Designing a minibinder for a nuclear transport factor 2 family protein

One methionine of the target, a nuclear transport factor 2 family protein from Bacteroidota, meets two binder helices at once in the starting model. It sits on a helix near the end of the chain, and the site extends across another helix to a short strand. All structures and effects on binding described here are computed predictions, not laboratory measurements.

Target sequence: MKKILSILLLSVLTFSCSNQKPQGSAVVKDSDELSLNAKSLLKAYKDNDFSLWEELISEDCEFLINNNALDKKTTLELLKQDHALFGSLSISEDYAHTNYFNNGNIWTNHWFTNKSTGRFTGETNSVRVHTDLKWENGKVVIFQAYFDPSVTMKEATAMSEMSK

Starting binder: MTVYERLMRARGGQALPYLMLFLFEFMEQGPSREAARELGRIFMSVYEELEADPENSEAIAERFKALVREFKAKYQ

Folding the sequences together gives this model.
């Protein structure tokens, strides 16, 4: 004669902290101030006028340009030198949007085509470029860029080989 | 810090952007054709080797820094 004790299974009350925003969720905007500022930074670069970059880029901004991590000073020096290498620059297929993440992070994703004509090679090339900008307090604190650098490297080499 | 000093302090593939700035700075000085061509060959070789063998970026960079050091002694 064995008495089986019934174990009363307590209902697990799950208190949901559902007022917390899900990780990885974002509102995406493409006509907001920061998306327009990213496009204005690109136009400023094309026009060889870096006053807006001085205003909107944090002094401590980290630039991740392909495989290189650079500071603001070095990056601006290199971007200014693009105008010594190329006689014309034009931008097309220019799209940006900004993600306002639930955790408070704000990232602009930016895609464009840079068409350039080399001063030394005379060659015209189109390069598709992707950039990402992290914003804090209306300033860029991380600037990422991904593109084929071979056009610029070829032009720099031609400058050194063809200069008088 | 000079561009040359920034180049010599850079590690691995990070040397490439500073070598590019060094090239621009040198070309602004109006060098002889011979010197300009030699630096251009160093620059293009660094880029090509880093792209072909990124796992050896530290050794590649140290060898090219030695070449730039020799270049500077020869033409400056």
């Amino acid at each position: 004669m064995k008495k089986i004790l019934s174990i009363l299974l307590l209902s697990v009350l799950t208190f949901s902290c559902s007022n917390q925003k899900p990780q990885g969720s974002a509102v995406v905007k493409d006509s907001d101030e920061l998306s327009l500022n990213a496009k204005s930074l690109l136009k400023a670069y094309k026009d060889n006028d870096f006053s807006l970059w001085e205003e909107l880029i944090s002094e401590d901004c980290e630039f991740l340009i392909n495989n290189n991590a650079l500071d603001k000073k070095t990056t601006l020096e290199l971007l200014k030198q693009d105008h010594a290498l190329f006689g014309s620059l034009s931008i097309s297929e220019d799209y940006a949007h900004t993600n306002y993440f639930n955790n408070g992070n704000i990232w602009t994703n930016h895609w464009f085509t840079n068409k350039s004509t080399g001063r030394f090679t005379g060659e015209t090339n189109s390069v598709r470029v992707h950039t990402d900008l992290k914003w804090e307090n209306g300033k860029v604190v991380i600037f990422q860029a991904y593109f084929d650098p071979s056009v610029t490297m070829k032009e720099a080499t031609a400058m050194s080989e063809m200069s008088k | 810090m000079t561009v040359y000093e920034r180049l010599m302090r850079a590690r691995g593939g990070q040397a490439l952007p500073y070598l590019m700035l060094f090239l621009f700075e040198f070309m602004e000085q109006g060098p002889s054709r011979e010197a300009a061509r030699e630096l251009g060959r160093i620059f293009m070789s660094v880029y090509e080797e880093l792209e072909a063998d990124p796992e050896n970026s530290e050794a590649i960079a140290e060898r090219f820094k030695a070449l730039v050091r020799e270049f500077k002694a020869k033409y400056q």

Each round makes one mutation in the binder and compares the result with the incumbent, the best design so far.

Round 1. Phenylalanine goes in place of Leu23, a second-helix residue resting on the target's Ala156. The variant ranks worse. The ring keeps that contact and reaches target Ser160, which binder Ala36 now also meets. The added bulk may fit awkwardly against this helix.

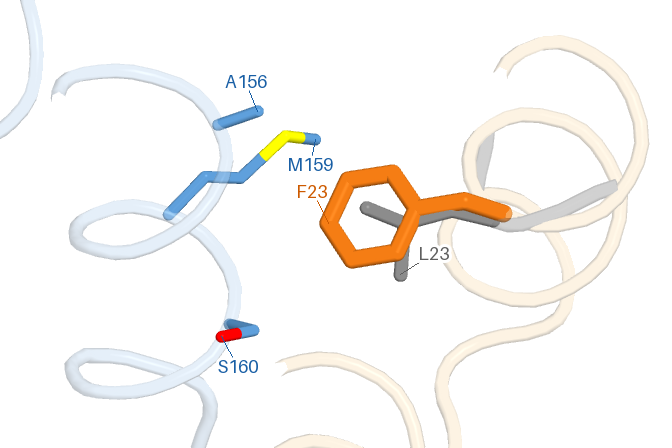
Phenylalanine in place of Leu23 near Ala156, Met159 and Ser160, with the old side chain gray, the new one orange and target residues blue. Only one of the repeated predictions is pictured each time, with dashes for its possible hydrogen bonds; some don't hold up in repeat predictions, and the text doesn't count them.

Round 2. Threonine is tried in place of Tyr18, which lies against the target's Thr74 from the second helix. The mutation is predicted to be very harmful. No reliable binding arrangement emerges; threonine is plausibly too short to cover the same surface, and it suits helices less well.

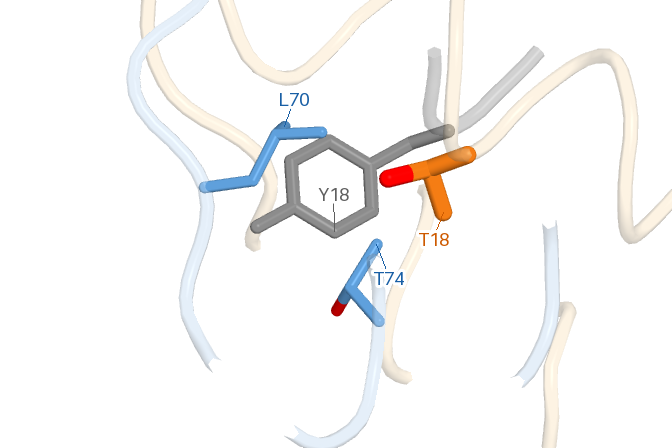
Threonine in place of Tyr18, with target Leu70 and Thr74.

Round 3. Histidine stands in place of Gln14, which hydrogen-bonds to the target backbone at Asn67 and Ala69 and leans on Asn68. It comes out behind in the prediction. Only the Asn68 contact survives, suggesting that a rigid ring cannot reproduce the flexible amide's backbone bonds.

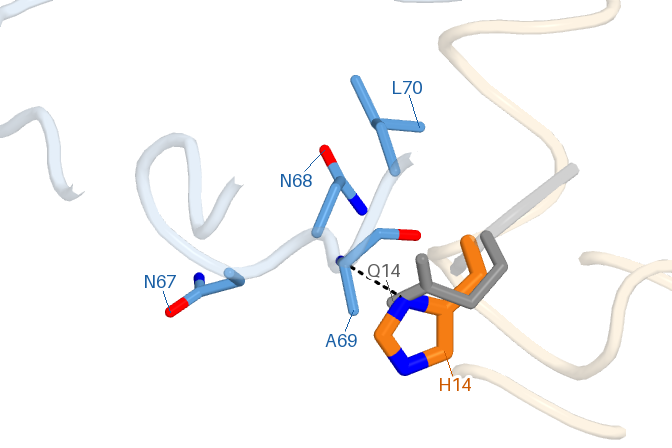
Histidine in place of Gln14, beside target Asn67 through Leu70.

Round 4. The mutation is leucine in place of Phe24, a second-helix ring set against the target's Gln81, Leu85 and Met159. The calculation disfavors it. Leucine keeps those partners, and binder Met20 gains target Thr152, so the contacts alone do not explain the loss. A smaller side chain may fill the space less fully.

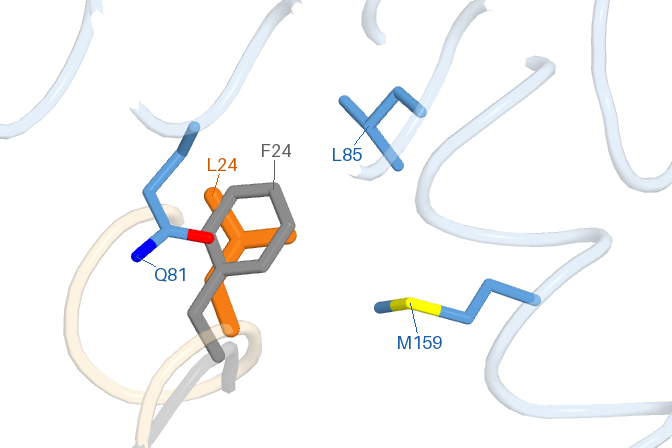
Leucine in place of Phe24, among target Gln81, Leu85 and Met159.

Round 5. Glutamate goes in place of Arg33, a third-helix residue that only grazes the target's Ser163. The variant ranks better and becomes the incumbent. Glutamate lightly touches Ser163 and Lys164. No salt bridge appears, but a negative charge probably suits the neighborhood of that lysine better than a positive one.

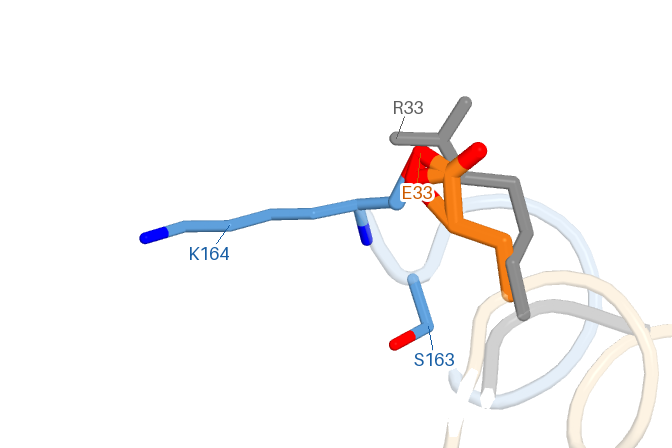
Glutamate in place of Arg33, near target Ser163 and Lys164.

Round 6. With Glu33 carried forward, lysine is tried in place of Gln14, the binder's link to the target backbone at Asn67 and Ala69. By the model, this design is much less likely to bind. Lysine merely brushes Asn68 and Ala69, and binder Gly13 loses its backbone hydrogen bond to Asn68. A charged amine seems a poor substitute for an amide that can both donate and accept hydrogen bonds.

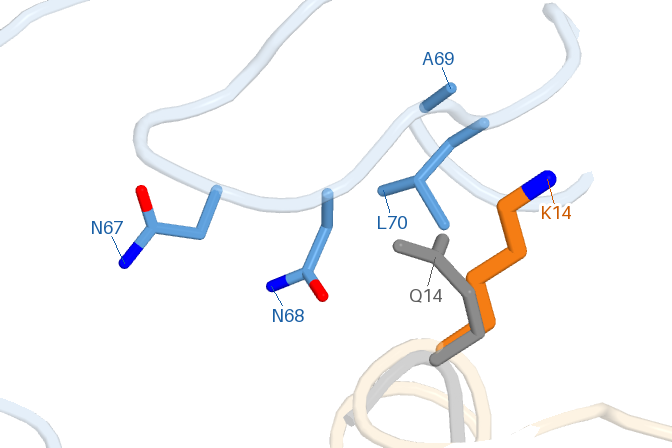
Lysine in place of Gln14, beside target Asn67 through Leu70.

Round 7. Asparagine stands in place of Ala36, where the third helix meets the target's Ser160. It comes out far behind in the prediction. Hydrogen bonds form with Ser160 and the Ser163 backbone, and binder Met27 and Gly40 gain contacts, but Leu23 loses the contact with target Met159 that it makes in the incumbent. The larger residue may shift the helices, trading nonpolar packing for exposed polar bonds.

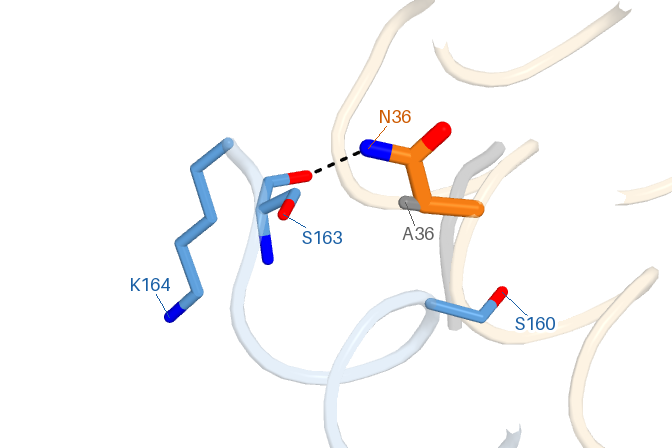
Asparagine in place of Ala36, with target Ser160, Ser163 and Lys164.

Round 8. Glycine goes in place of Gln14, removing the side chain that bonds to the target's Asn67 and Ala69 backbone. The calculation strongly disfavors it. The model cannot place the binder with confidence. Like histidine and lysine, glycine lacks the amide, and it may also loosen the second helix.

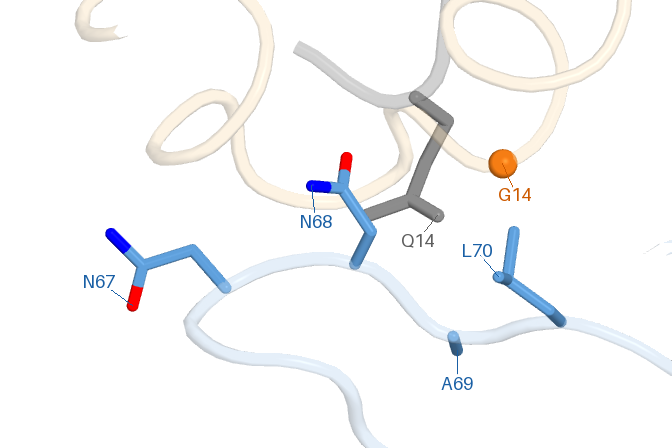
Glycine in place of Gln14, beside target Asn67 through Leu70.

Round 9. The mutation is serine in place of Gly40, a third-helix position in faint contact with the target's Thr157, Ser160 and Glu161. It ranks far worse. Serine presses against Ser160 and hydrogen-bonds to it, while binder Leu23 trades Met159 for Ser160 and Met44 loses Thr157. Even a small side chain appears to disturb the fit between these helices.

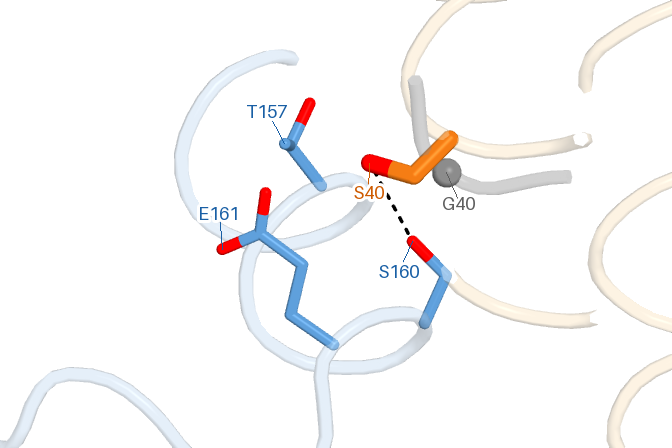
Serine in place of Gly40, facing target Thr157, Ser160 and Glu161.

Round 10. Arginine is tried in place of Pro17, which sits on the target's Asn68 and Leu70 from the second helix. This is predicted to be very harmful. The complex has no dependable geometry, perhaps because a charged group is costly to bury in the largely nonpolar patch around Leu70.

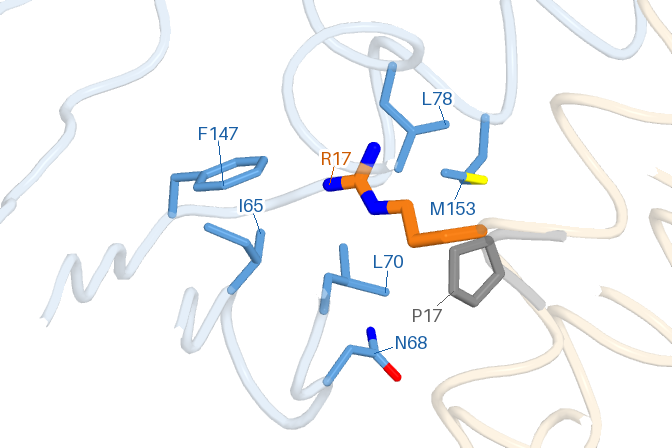
Arginine in place of Pro17, with target Ile65, Asn68, Leu70, Leu78, Phe147 and Met153.

Round 11. Threonine stands in place of Leu23, which now covers the target's Ala156 and Met159. The design falls far behind in the prediction. Threonine only skims Met159 and Ser160. The binder backbone at Ala36 and Gly40 bonds to Ser160, while Gly13 loses its bond to Asn68. A short polar side chain probably leaves the nonpolar surface underfilled.

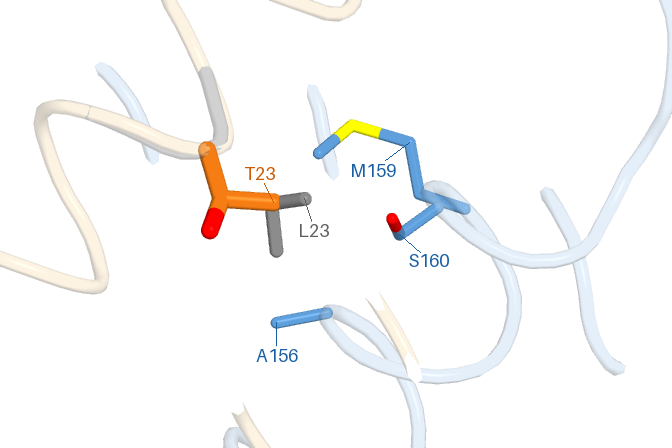
Threonine in place of Leu23, near target Ala156, Met159 and Ser160.

Round 12. Tyrosine goes in place of Glu33, which lightly touches the target's Ser163 and Lys164. The variant ranks much worse. The ring makes only glancing contact with Glu161 and Ser163, and binder Leu23 loses Met159. The result fits a preference for negative charge here, though bulk may also contribute.

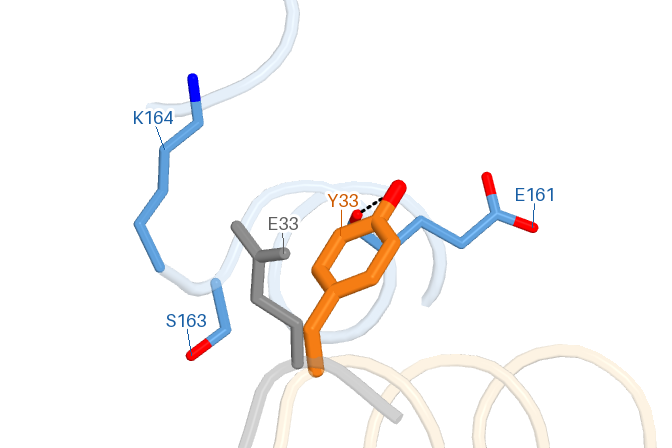
Tyrosine in place of Glu33, with target Glu161, Ser163 and Lys164.

Round 13. The mutation is asparagine in place of Phe24, the ring that spans the target's Gln81, Leu85 and Met159. The model finds the variant far less likely to bind. Asparagine retains only Gln81, and new contacts from binder Leu23, Ala36 and Gly40 to target Ser160 do not compensate. Together with the leucine result, this suggests that both size and nonpolar character matter.

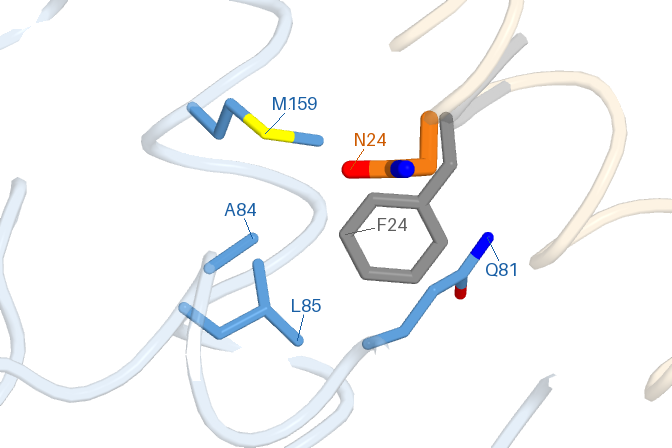
Asparagine in place of Phe24, among target Gln81, Ala84, Leu85 and Met159.

Round 14. Glutamate is tried in place of Leu23, the binder's cover for target Ala156 and Met159. It is strongly disfavored by the calculation. No trustworthy complex is predicted, plausibly because neither residue can offset a buried charge. Leucine seems to offer a balance of size and hydrophobicity that phenylalanine, threonine and glutamate all miss.

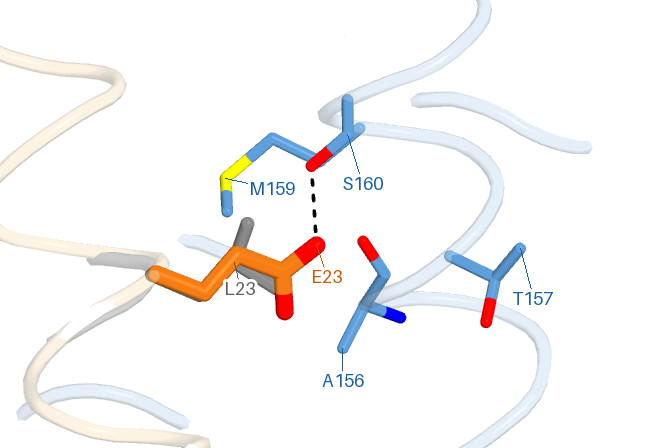
Glutamate in place of Leu23, near target Ala156, Thr157, Met159 and Ser160.

Round 15. Phenylalanine stands in place of Arg6, a first-helix residue that forms a salt bridge with the target's Glu77 and a hydrogen bond with Thr74, close to the like charge of Lys73. It ranks far worse. The binder's placement becomes uncertain. A ring can make neither bond, and those bonds apparently outweigh any repulsion from the lysine.

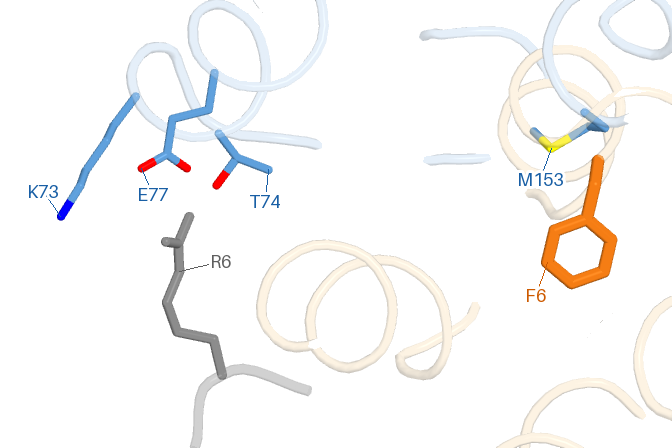
Phenylalanine in place of Arg6, overlaid on the earlier design's pose, with target Lys73, Thr74, Glu77 and Met153.

Round 16. Tyrosine goes in place of Pro17, which rests on the target's Asn68 and Leu70. The mutation is predicted to be helpful and joins Glu33 in the new incumbent. Tyrosine keeps both partners and reaches Ile65 and Leu78. Binder Leu16 now meets Met153, Met20 meets Thr152, and Tyr18 hydrogen-bonds to Thr74. Gly13 and Gln14 lose Asn68, and Gln14 also loses Asn67. Filling the nonpolar patch with a large ring, uncharged unlike arginine, likely outweighs those losses.

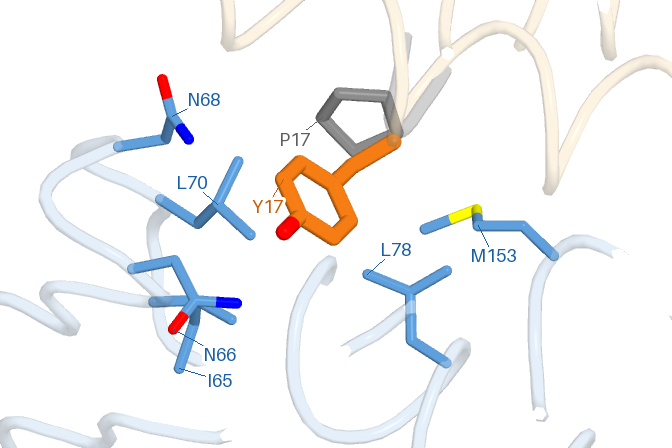
Tyrosine in place of Pro17, with target Ile65, Asn66, Asn68, Leu70, Leu78 and Met153.

Round 17. Leucine is tried in place of Met20, which lies among the target's Leu78, Thr152, Met153 and Ala156. The change is predicted to be harmless but brings no clear gain, so the incumbent stays. Leucine retains only Leu78, and the contacts do not explain why the loss is tolerated.

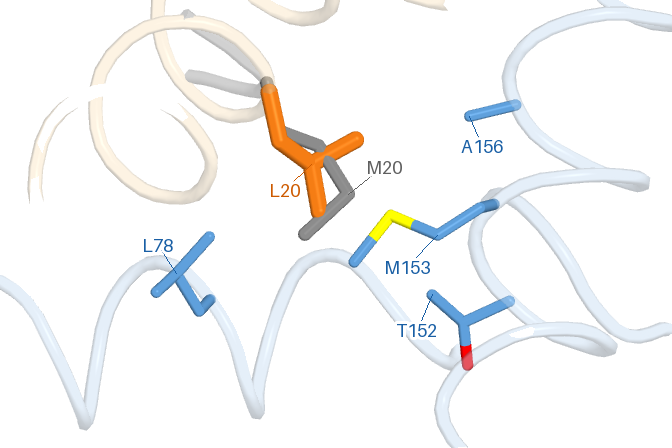
Leucine in place of Met20, among target Leu78, Thr152, Met153 and Ala156.

Round 18. Valine stands in place of Leu16, a second-helix residue touching the target's Met153. It ranks about the same and is not adopted. Valine keeps the contact, so a smaller nonpolar side chain seems sufficient.

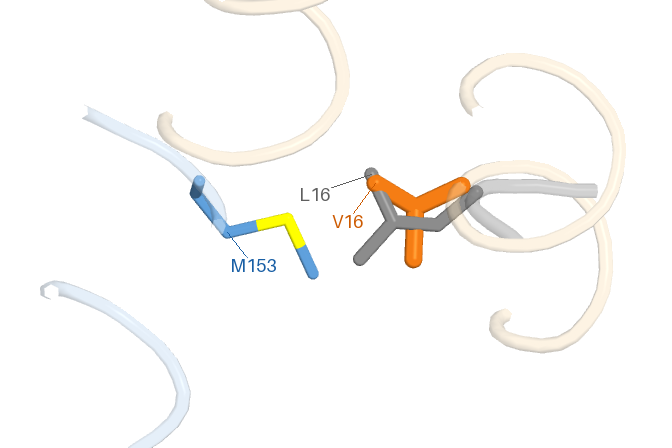
Valine in place of Leu16, against target Met153.

The best design overall comes from round 16 and carries glutamate in place of Arg33 and tyrosine in place of Pro17. It ranks far better than the start, with a confidently predicted interface.

Final binder: MTVYERLMRARGGQALYYLMLFLFEFMEQGPSEEAARELGRIFMSVYEELEADPENSEAIAERFKALVREFKAKYQ

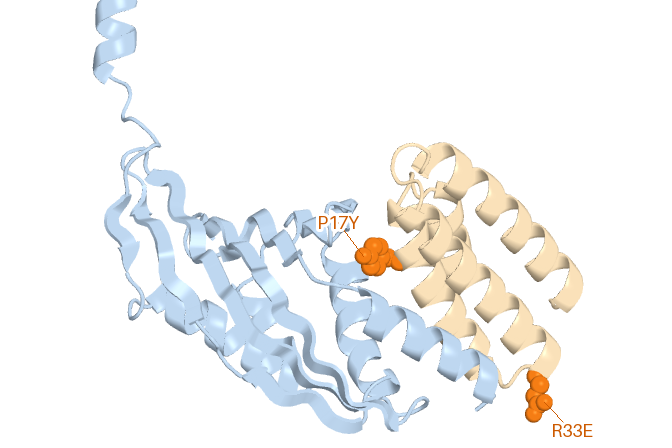
The final complex, with the target pale blue, the binder pale orange and side chains that differ from the start as orange spheres.

Against this target, the predictions favor a largely nonpolar face on the binder's second helix: tyrosine at 17 over the target's Ile65, Leu70 and Leu78, tyrosine at 18 on Thr74, leucine at 23 on Ala156 and Met159, and phenylalanine at 24 against Leu85 and Met159. Binder positions 16 and 20 tolerate the modest nonpolar swaps tried. Binder Leu21, Met27, Phe43, Met44 and Tyr47 also pack into the interface, though their importance is untested.

Around that face, the predictions favor Arg6 paired with target Glu77, Gln14 bonded to the target's Ala69 backbone, and glutamate at 33 near target Lys164. They favor keeping binder Ala36 and Gly40 small, since new hydrogen bonds to target Ser160 repeatedly accompany poorer designs. They disfavor arginine at 17, smaller side chains at 18 or 24, and polar, charged or bulkier replacements at 23.